# Nanobody substitutions against a polyhydroxyalkanoic acid system family protein

How can a nanobody cover a greasy, aromatic patch while also satisfying the polar groups in and around it? That was the problem posed by this site on a polyhydroxyalkanoic acid system family protein from Hyphomicrobiales, where a largely hydrophobic helical stretch lay beside a loop and a strand. All structures and binding effects described here were computed, not measured.

Target sequence: MAQPIVVTVSHSLGAAEAQRRIARGLEKGKTELSAVFSAFEADWKANHADLRLVALHQQVTAGLDVFDDVVRVEVSLPWYLSALQDKIAGVLKRQSEKALQIGQG

Starting nanobody: QVQLVESGGGLVQAGDSLRLSCAASGRSFSLYFLGWFRQAPGKERERVASIISLLDLTDYADSVKGRFTISRDNAKRTLYLQMNTLKPEDTAVYYCAAHSSSENDYWGQGTQVTVSS

Here is the predicted structure of the unmutated complex.
Amino acid sequence: MAQPIVVTVSHSLGAAEAQRRIARGLEKGKTELSAVFSAFEADWKANHADLRLVALHQQVTAGLDVFDDVVRVEVSLPWYLSALQDKIAGVLKRQSEKALQIGQG
Amino acid sequence: QVQLVESGGGLVQAGDSLRLSCAASGRSFSLYFLGWFRQAPGKERERVASIISLLDLTDYADSVKGRFTISRDNAKRTLYLQMNTLKPEDTAVYYCAAHSSSENDYWGQGTQVTVSS
């Protein structure tokens, strides 16, 4: 039974601009992350993206929602990756901040 | 194929300590993803502790934090659960689990832990 991890990043860009930046960041992340992750996919529907990445040869799934003033990422981990939850949350927060061009990570 | 065999369960009094062991045997593979689960009668199986050996990272259920410690001896291919300050609520069958990179979970047969007041 996985317990969700929630990461939030505040911004003042409005949903449309924030979504453009997040989507661009996900494309850049696919390229940069290929040396570390064996897969990274995003499937957008409106302001929501279903994310799938593979770490340590194991699937990690997440949901990403873009709102006018916040980006929210919810991650579900299988039991055997629960010890990675803080690391995953940190990476997702830093990558989201970088994509939104806030915090300068 | 991997076989996991738990041992070390038993009947103890509240406040006692107990150490569970899980020996892995069978085909050679890396034991990178390991954990302990428990199931009390009438309840769903719950995660107690997990370890990602390659990264030396551990995680615990809130109900056992500070009382239980998961550890591994790679040379002996053995996983441990040190259970201190046991409570009647810890009464359950305890299961060792391993996840392989081939997408399979492996489970032991379980060992009973009973904590009386």

Residues are numbered sequentially along each chain, not by an antibody scheme. Every substitution was in the binder.

At the start, binder Phe33 lay against target Leu56, Gln58, Tyr80 and Leu81, while binder Phe37, Ala97, His99 and Asp105 surrounded target Trp79. The CDR2 loop covered the target helix from Leu81 to Lys87. Each design was built from the best design so far and compared with it.

## Design 1: Phe33→Ser and Glu103→Ser

This pair was predicted to be tolerated, with no clear gain. In CDR1, Ser33 gave up the ring's packing on target Leu56, Gln58 and Leu81, but stayed against Tyr80 and hydrogen-bonded to its backbone, perhaps in compensation. In CDR3, Ser103 grazed target Gln58, where glutamate had made no lasting contact. Neither change was kept.

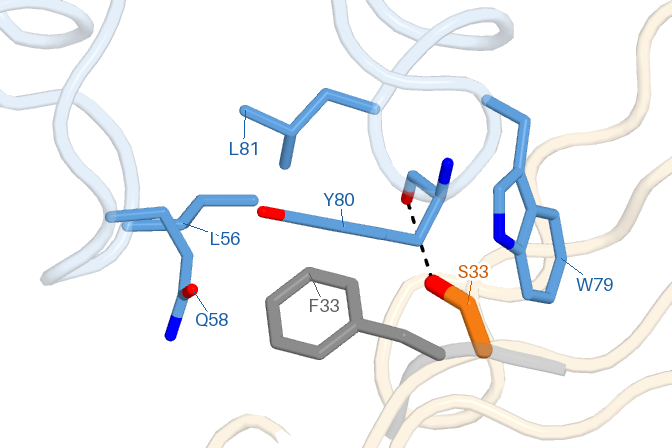
Phe33→Ser near target Leu56, Gln58, Trp79, Tyr80 and Leu81, with the old side chain gray, the new one orange and target residues blue. Only one of the repeated predictions is pictured each time, with dashes for its possible hydrogen bonds; the text goes by what most predictions agree on, which may be fewer bonds.

## Design 2: Leu34→Gln and Thr58→Ile

These substitutions were expected to reduce affinity sharply. Binder Leu34 (CDR1) and Thr58 (CDR2) had only brushed target Trp79 and Ala83, respectively, and the variant could not be placed reliably. Such light contacts explained little, though position 34 usually faces a nanobody's core, where a polar amide may fit badly.

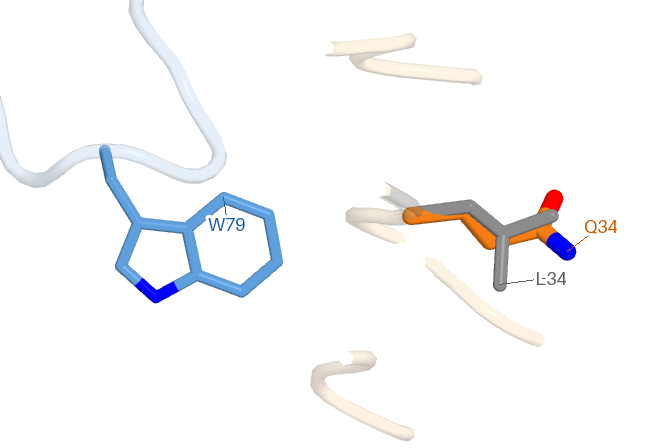
Leu34→Gln beside target Trp79, with the variant laid onto the earlier design's pose.

## Design 3: Gly35→Ser, Ile52→Thr and Leu57→Gly

The variant was a far poorer predicted binder, with no dependable binding mode. In CDR2, Ile52 had packed against target Leu81, Ala83 and Leu84, and Leu57 against Lys87. Shrinking both plausibly removed hydrophobic cover from the helix, while Ser35 added a side chain in CDR1 close to target Trp79.

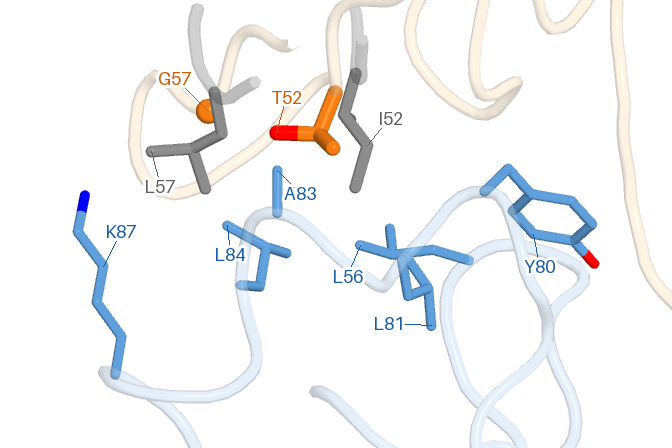
Ile52→Thr and Leu57→Gly with target Leu56, Tyr80, Leu81, Ala83, Leu84 and Lys87.

## Design 4: Phe33→Glu and Ser50→Val

Together these were predicted to be very damaging, and the complex became uncertain. Glutamate put a charge where binder Phe33 had met mostly nonpolar partners. Valine in CDR2 lacked the hydroxyl with which Ser50 had bonded to target Ser82. Either could have been responsible.

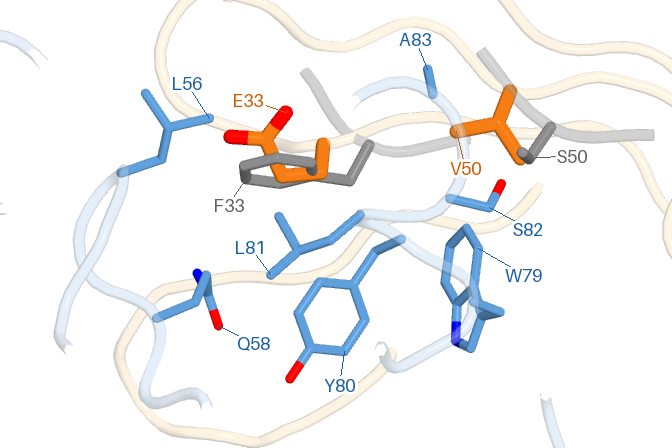
Phe33→Glu and Ser50→Val with target Leu56, Gln58 and Trp79 through Ala83.

## Design 5: Gly35→Asn and Leu55→Ile

This design was predicted to bind much more weakly. No convincing pose emerged. Binder Leu55, in CDR2, had only skimmed target Leu56 and Leu84, and isoleucine preserved its nonpolar character. Crowding by Asn35 near target Trp79 seemed the likelier cause, but it was not tested alone.

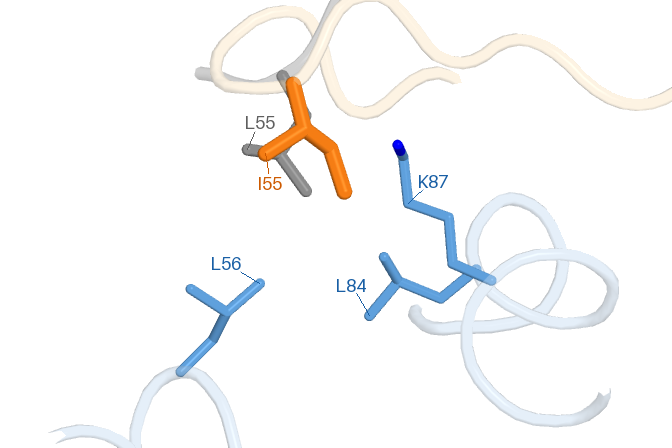
Leu55→Ile near target Leu56, Leu84 and Lys87, with the variant laid onto the earlier design's pose.

## Design 6: Ile52→Gln and Leu55→Phe

The two changes were predicted to be harmless but no real help. Binder Gln52 kept isoleucine's contact with target Leu84 and reached Leu56, while leaving Leu81 and Ala83. Binder Phe55 settled against target Leu56 and Leu84, possibly making up for the lost nonpolar surface. The starting design stayed in place.

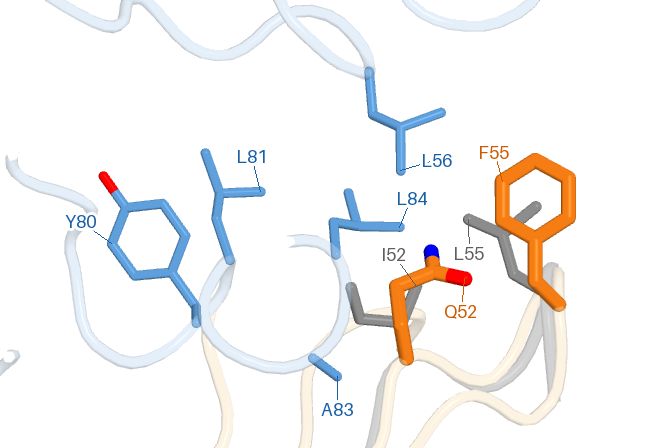
Ile52→Gln and Leu55→Phe with target Leu56, Tyr80, Leu81, Ala83 and Leu84.

## Design 7: Leu34→Arg, Gly35→Ser and Ile52→Tyr

This combination was expected to reduce affinity. Without a trustworthy pose, the cause stayed open. Binder positions 34 and 35, both at the edge of target Trp79, acquired a charge and a hydroxyl, and tyrosine may have been too large for the space Ile52 had filled against the target helix.

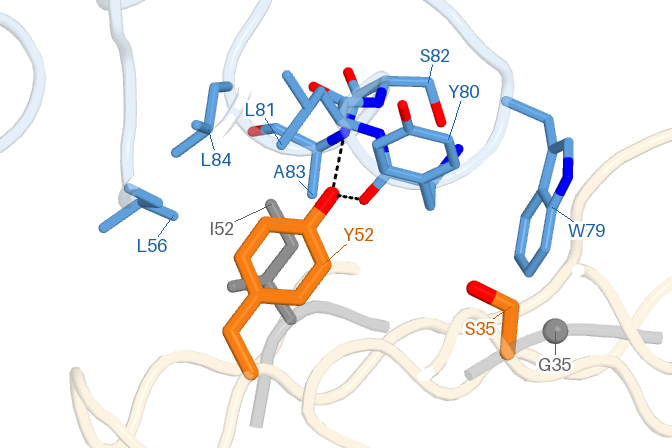
Ile52→Tyr and Gly35→Ser with target Leu56 and Trp79 through Leu84.

## Design 8: Asp59→Leu and Asp105→Phe

Replacing both aspartates was predicted to be severely harmful, and left the binding geometry unresolved. Asp59 in CDR2 had rested on target Ser82 and Ala83. Asp105 in CDR3 had packed against target Trp79 and hydrogen-bonded to it, a bond that a phenyl ring cannot replace. Extra hydrophobicity apparently did not suit at least one of these positions.

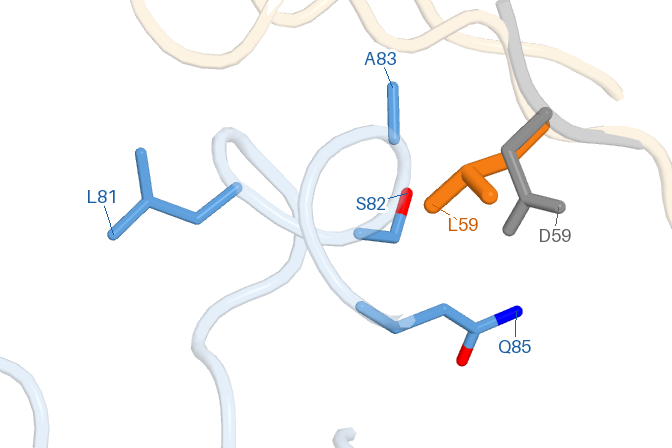
Asp59→Leu near target Leu81, Ser82, Ala83 and Gln85, with the variant laid onto the earlier design's pose.

## Design 9: Phe33→Ile, Leu34→Arg and Leu57→Phe

Much weaker binding was predicted for this trio, which the modelling could not position with confidence. It removed the binder's ring beside target Tyr80, again put a charge at the probably inward-facing position 34, and enlarged the residue that had rested on target Lys87. Their effects could not be separated.

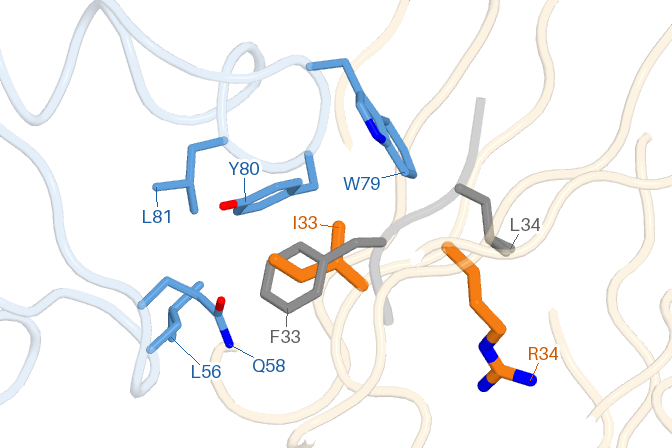
Phe33→Ile and Leu34→Arg with target Leu56, Gln58, Trp79, Tyr80 and Leu81.

## Design 10: Gly35→Val, Leu57→Tyr and His99→Trp

The result was a much poorer predicted binder. In CDR3, His99 had hydrogen-bonded to target Gln58 and packed on Trp79 and Tyr80. Tryptophan there and valine at binder position 35 may have overfilled the space around Trp79, while Tyr57 added bulk near target Lys87. No reliable pose was available to check this.

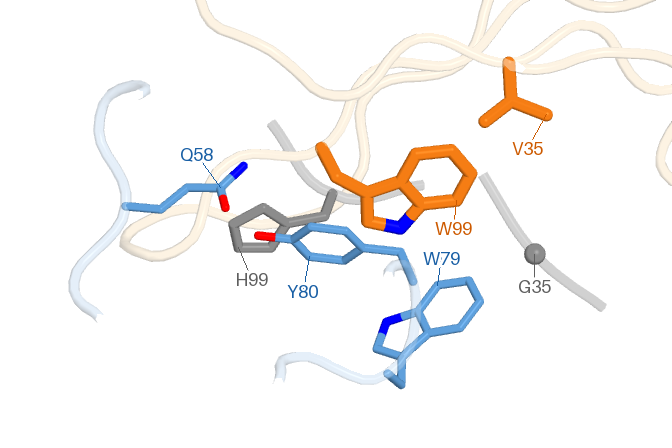
His99→Trp and Gly35→Val with target Gln58, Trp79 and Tyr80.

## Design 11: Leu55→Tyr, Ser101→Glu and Glu103→Ser

These three were expected to enhance affinity. Binder Tyr55 packed on target Leu56, which leucine had only skimmed. In CDR3, Glu101 hydrogen-bonded to target His57, whereas serine had merely brushed Gln58, and Ser103 now touched Gln58 lightly. Two packing contacts lapsed: binder Leu57 with target Lys87, and binder Asp105 with target Trp79.

A longer carboxylate side chain reaching the histidine was a plausible source of the gain, though no variant isolated it. All three substitutions were carried into the new best design so far.

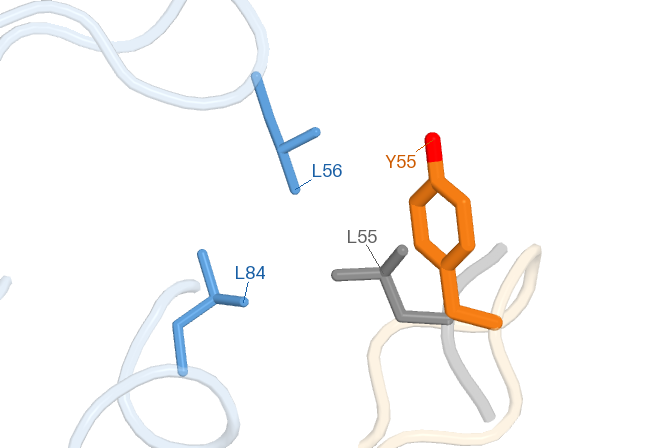
Leu55→Tyr with target Leu56 and Leu84.

## Design 12: Ser30→Gly and Tyr55→Asn

This variant was predicted to bind more tightly. CDR1 position 30 made no lasting target contact before or after. Binder Asn55 gave up tyrosine's packing on target Leu56 and only grazed Leu84, and binder Asp105 lost its hydrogen bond to target Trp79. The contacts did not explain the gain, although glycine and asparagine can both ease tight loop turns. Both were kept.

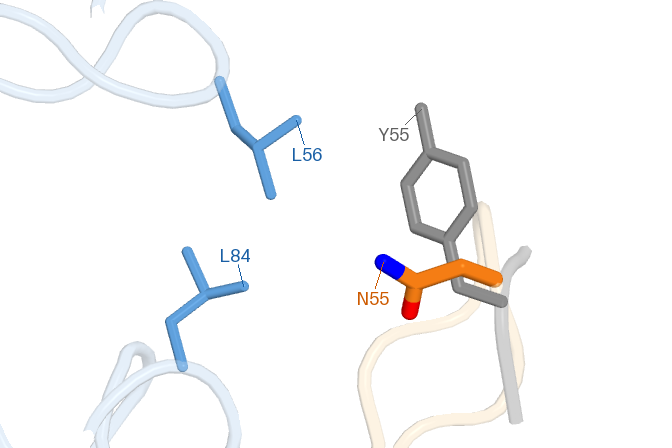
Tyr55→Asn with target Leu56 and Leu84.

## Design 13: Phe33→Tyr and Leu34→Pro

The pair was predicted to be highly damaging. Binder Tyr33 still packed on target Tyr80 and Leu81, but traded packing on Leu56 and Gln58 for a hydrogen bond to the Leu56 backbone. Pro34 brushed target Trp79 as leucine had, and binder His99 lost its packing on that ring.

Elsewhere, binder Ile52 gained packing on target Leu81, and binder Asp59 and Asp105 gained hydrogen bonds to target Ser82 and Trp79, respectively. The contacts thus hardly accounted for so large a drop. Proline, which lacks a backbone NH, may have strained the binder's strand.

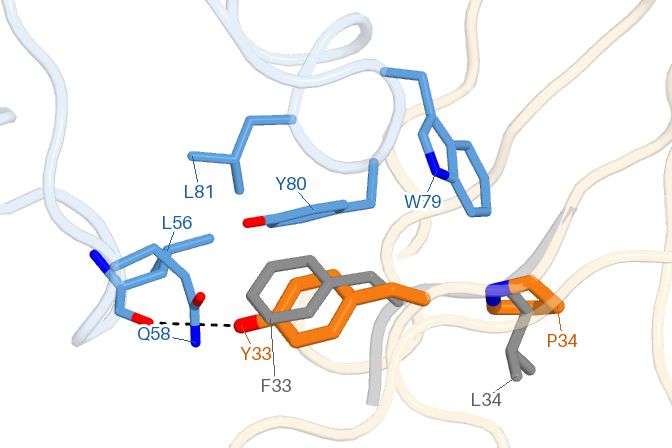
Phe33→Tyr and Leu34→Pro with target Leu56, Gln58, Trp79, Tyr80 and Leu81.

## Design 14: Tyr32→Ile and His99→Arg

This change was predicted to be advantageous. Binder Arg99 kept histidine's hydrogen bond to target Gln58 and its packing on Tyr80, and added a hydrogen bond to Tyr80, while no longer packing on Trp79. Binder Leu57 gained contact with target Ala83, and the bond from binder Glu101 to target His57, which had evidently lapsed, reappeared.

CDR1 position 32 had no steady target contact in either form. That pointed to arginine, a flexible donor of several hydrogen bonds, as the likelier contributor, without proving it. Both substitutions entered the best design so far.

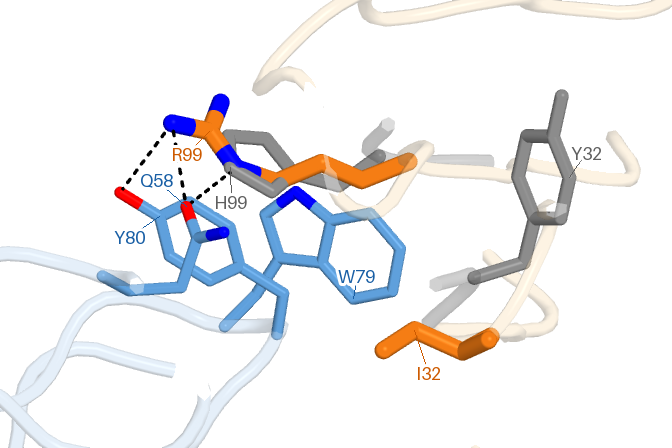
His99→Arg and Tyr32→Ile with target Gln58, Trp79 and Tyr80.

## Design 15: Phe33→Ser, Asn55→Tyr and Asp56→Leu

Predicted binding became weaker. Binder Ser33 again bonded to the backbone of target Tyr80 and lay against Trp79 and Tyr80, but lost the ring's contacts with Leu56, Gln58 and Leu81. In CDR2, Tyr55 only brushed target Leu56, and position 56 made no lasting contact as either residue.

New contacts from binder Ile32, Ile52 and Asp59 to target Gln58, Leu81 and Ser82, respectively, did not rescue the design. Since Ser33 had been tolerated in design 1, the CDR2 changes or the altered background may have mattered.

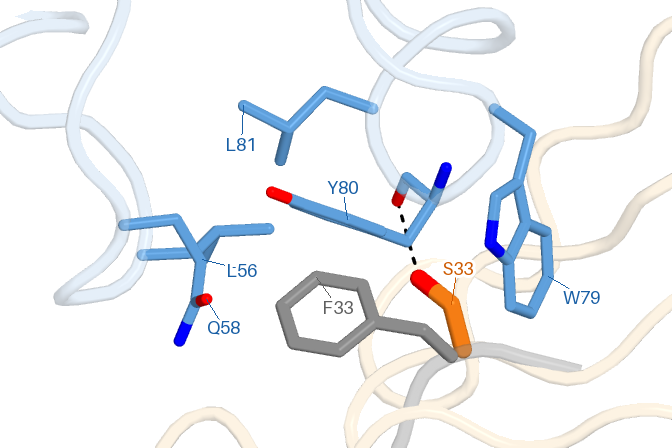
Phe33→Ser with target Leu56, Gln58, Trp79, Tyr80 and Leu81.

## Design 16: Ile52→Trp and Arg99→Phe

A steep fall in affinity was expected from this pair, and no credible pose was found. Phenylalanine could not form binder Arg99's hydrogen bonds to target Gln58 and Tyr80. Tryptophan may also have been too bulky where binder Ile52 had fitted against target Leu56, Ala83 and Leu84.

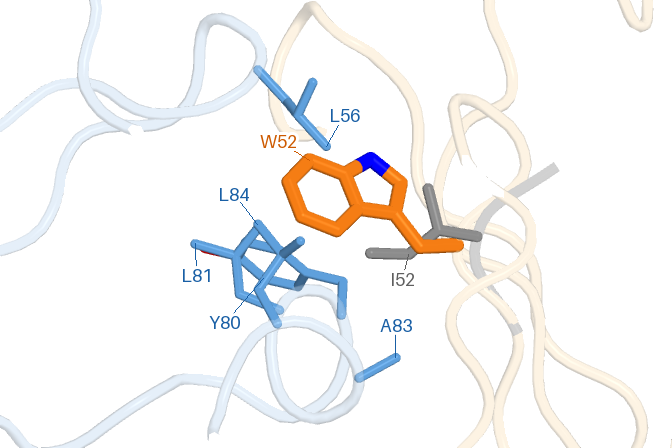
Ile52→Trp near target Leu56, Tyr80, Leu81, Ala83 and Leu84, with the variant laid onto the earlier design's pose.

## Design 17: Leu34→Tyr, Gly35→Met and Ser50→Leu

These substitutions were predicted to be very harmful. Binder Met35 packed on target Trp79, and Leu50 on Trp79 and Tyr80, but the hydrogen bond from position 50 to target Ser82 vanished, and Tyr34 made no steady contact. Binder Asp59 switched from packing on Ser82 to bonding with it. Binder Ala97 lost target Trp79, and Glu101 lost its backbone hydrogen bond with target Gln58. The added bulk seemed to displace existing interactions.

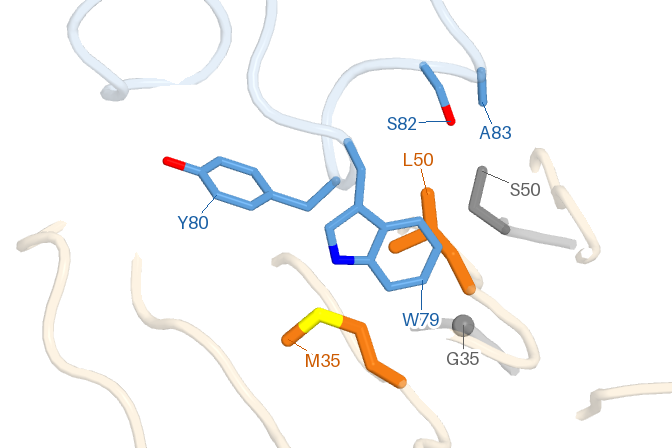
Ser50→Leu and Gly35→Met with target Trp79, Tyr80, Ser82 and Ala83.

## The best design and what the target wants

Design 14 was the best overall and a far better predicted binder than the start, with a moderately confident modelled interface. It carried Ser30→Gly, Tyr32→Ile, Leu55→Asn, His99→Arg, Ser101→Glu and Glu103→Ser.

Final nanobody: QVQLVESGGGLVQAGDSLRLSCAASGRSFGLIFLGWFRQAPGKERERVASIISLNDLTDYADSVKGRFTISRDNAKRTLYLQMNTLKPEDTAVYYCAARSESSNDYWGQGTQVTVSS

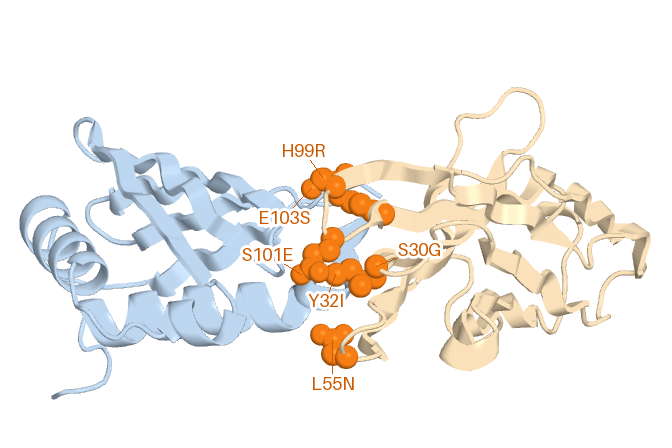
The whole final complex, with the target pale blue, the binder pale orange and side chains that differ from the start as orange spheres.

The predictions favored a hydrophobic centre with room for target Trp79, which lay against binder Ala97 and the framework residues Phe37 and Arg47. Binder Phe33 spanned target Leu56, Gln58, Tyr80 and Leu81, although serine was tolerated there in one combination. Along the helix, the medium-sized aliphatic side chains of binder Ile52 and Leu57 covered target Ala83, Leu84 and Lys87, while the small polar Ser50 and Asp59 met target Ser82.

At the polar edge, the predictions favored hydrogen-bonding side chains in CDR3: Arg99 for target Gln58 and Tyr80, Glu101 for target His57, and Ser103 for target Gln58.

They argued against replacing binder Leu34 or Gly35, making position 50 hydrophobic, putting large aromatics at 52, 57 or 99, or making both 59 and 105 nonpolar. Each warning came from combined substitutions, so none was established for a single residue. Overall, the predictions favored preserving the existing hydrophobic fit and adding polar partners at its rim over packing more bulk into it.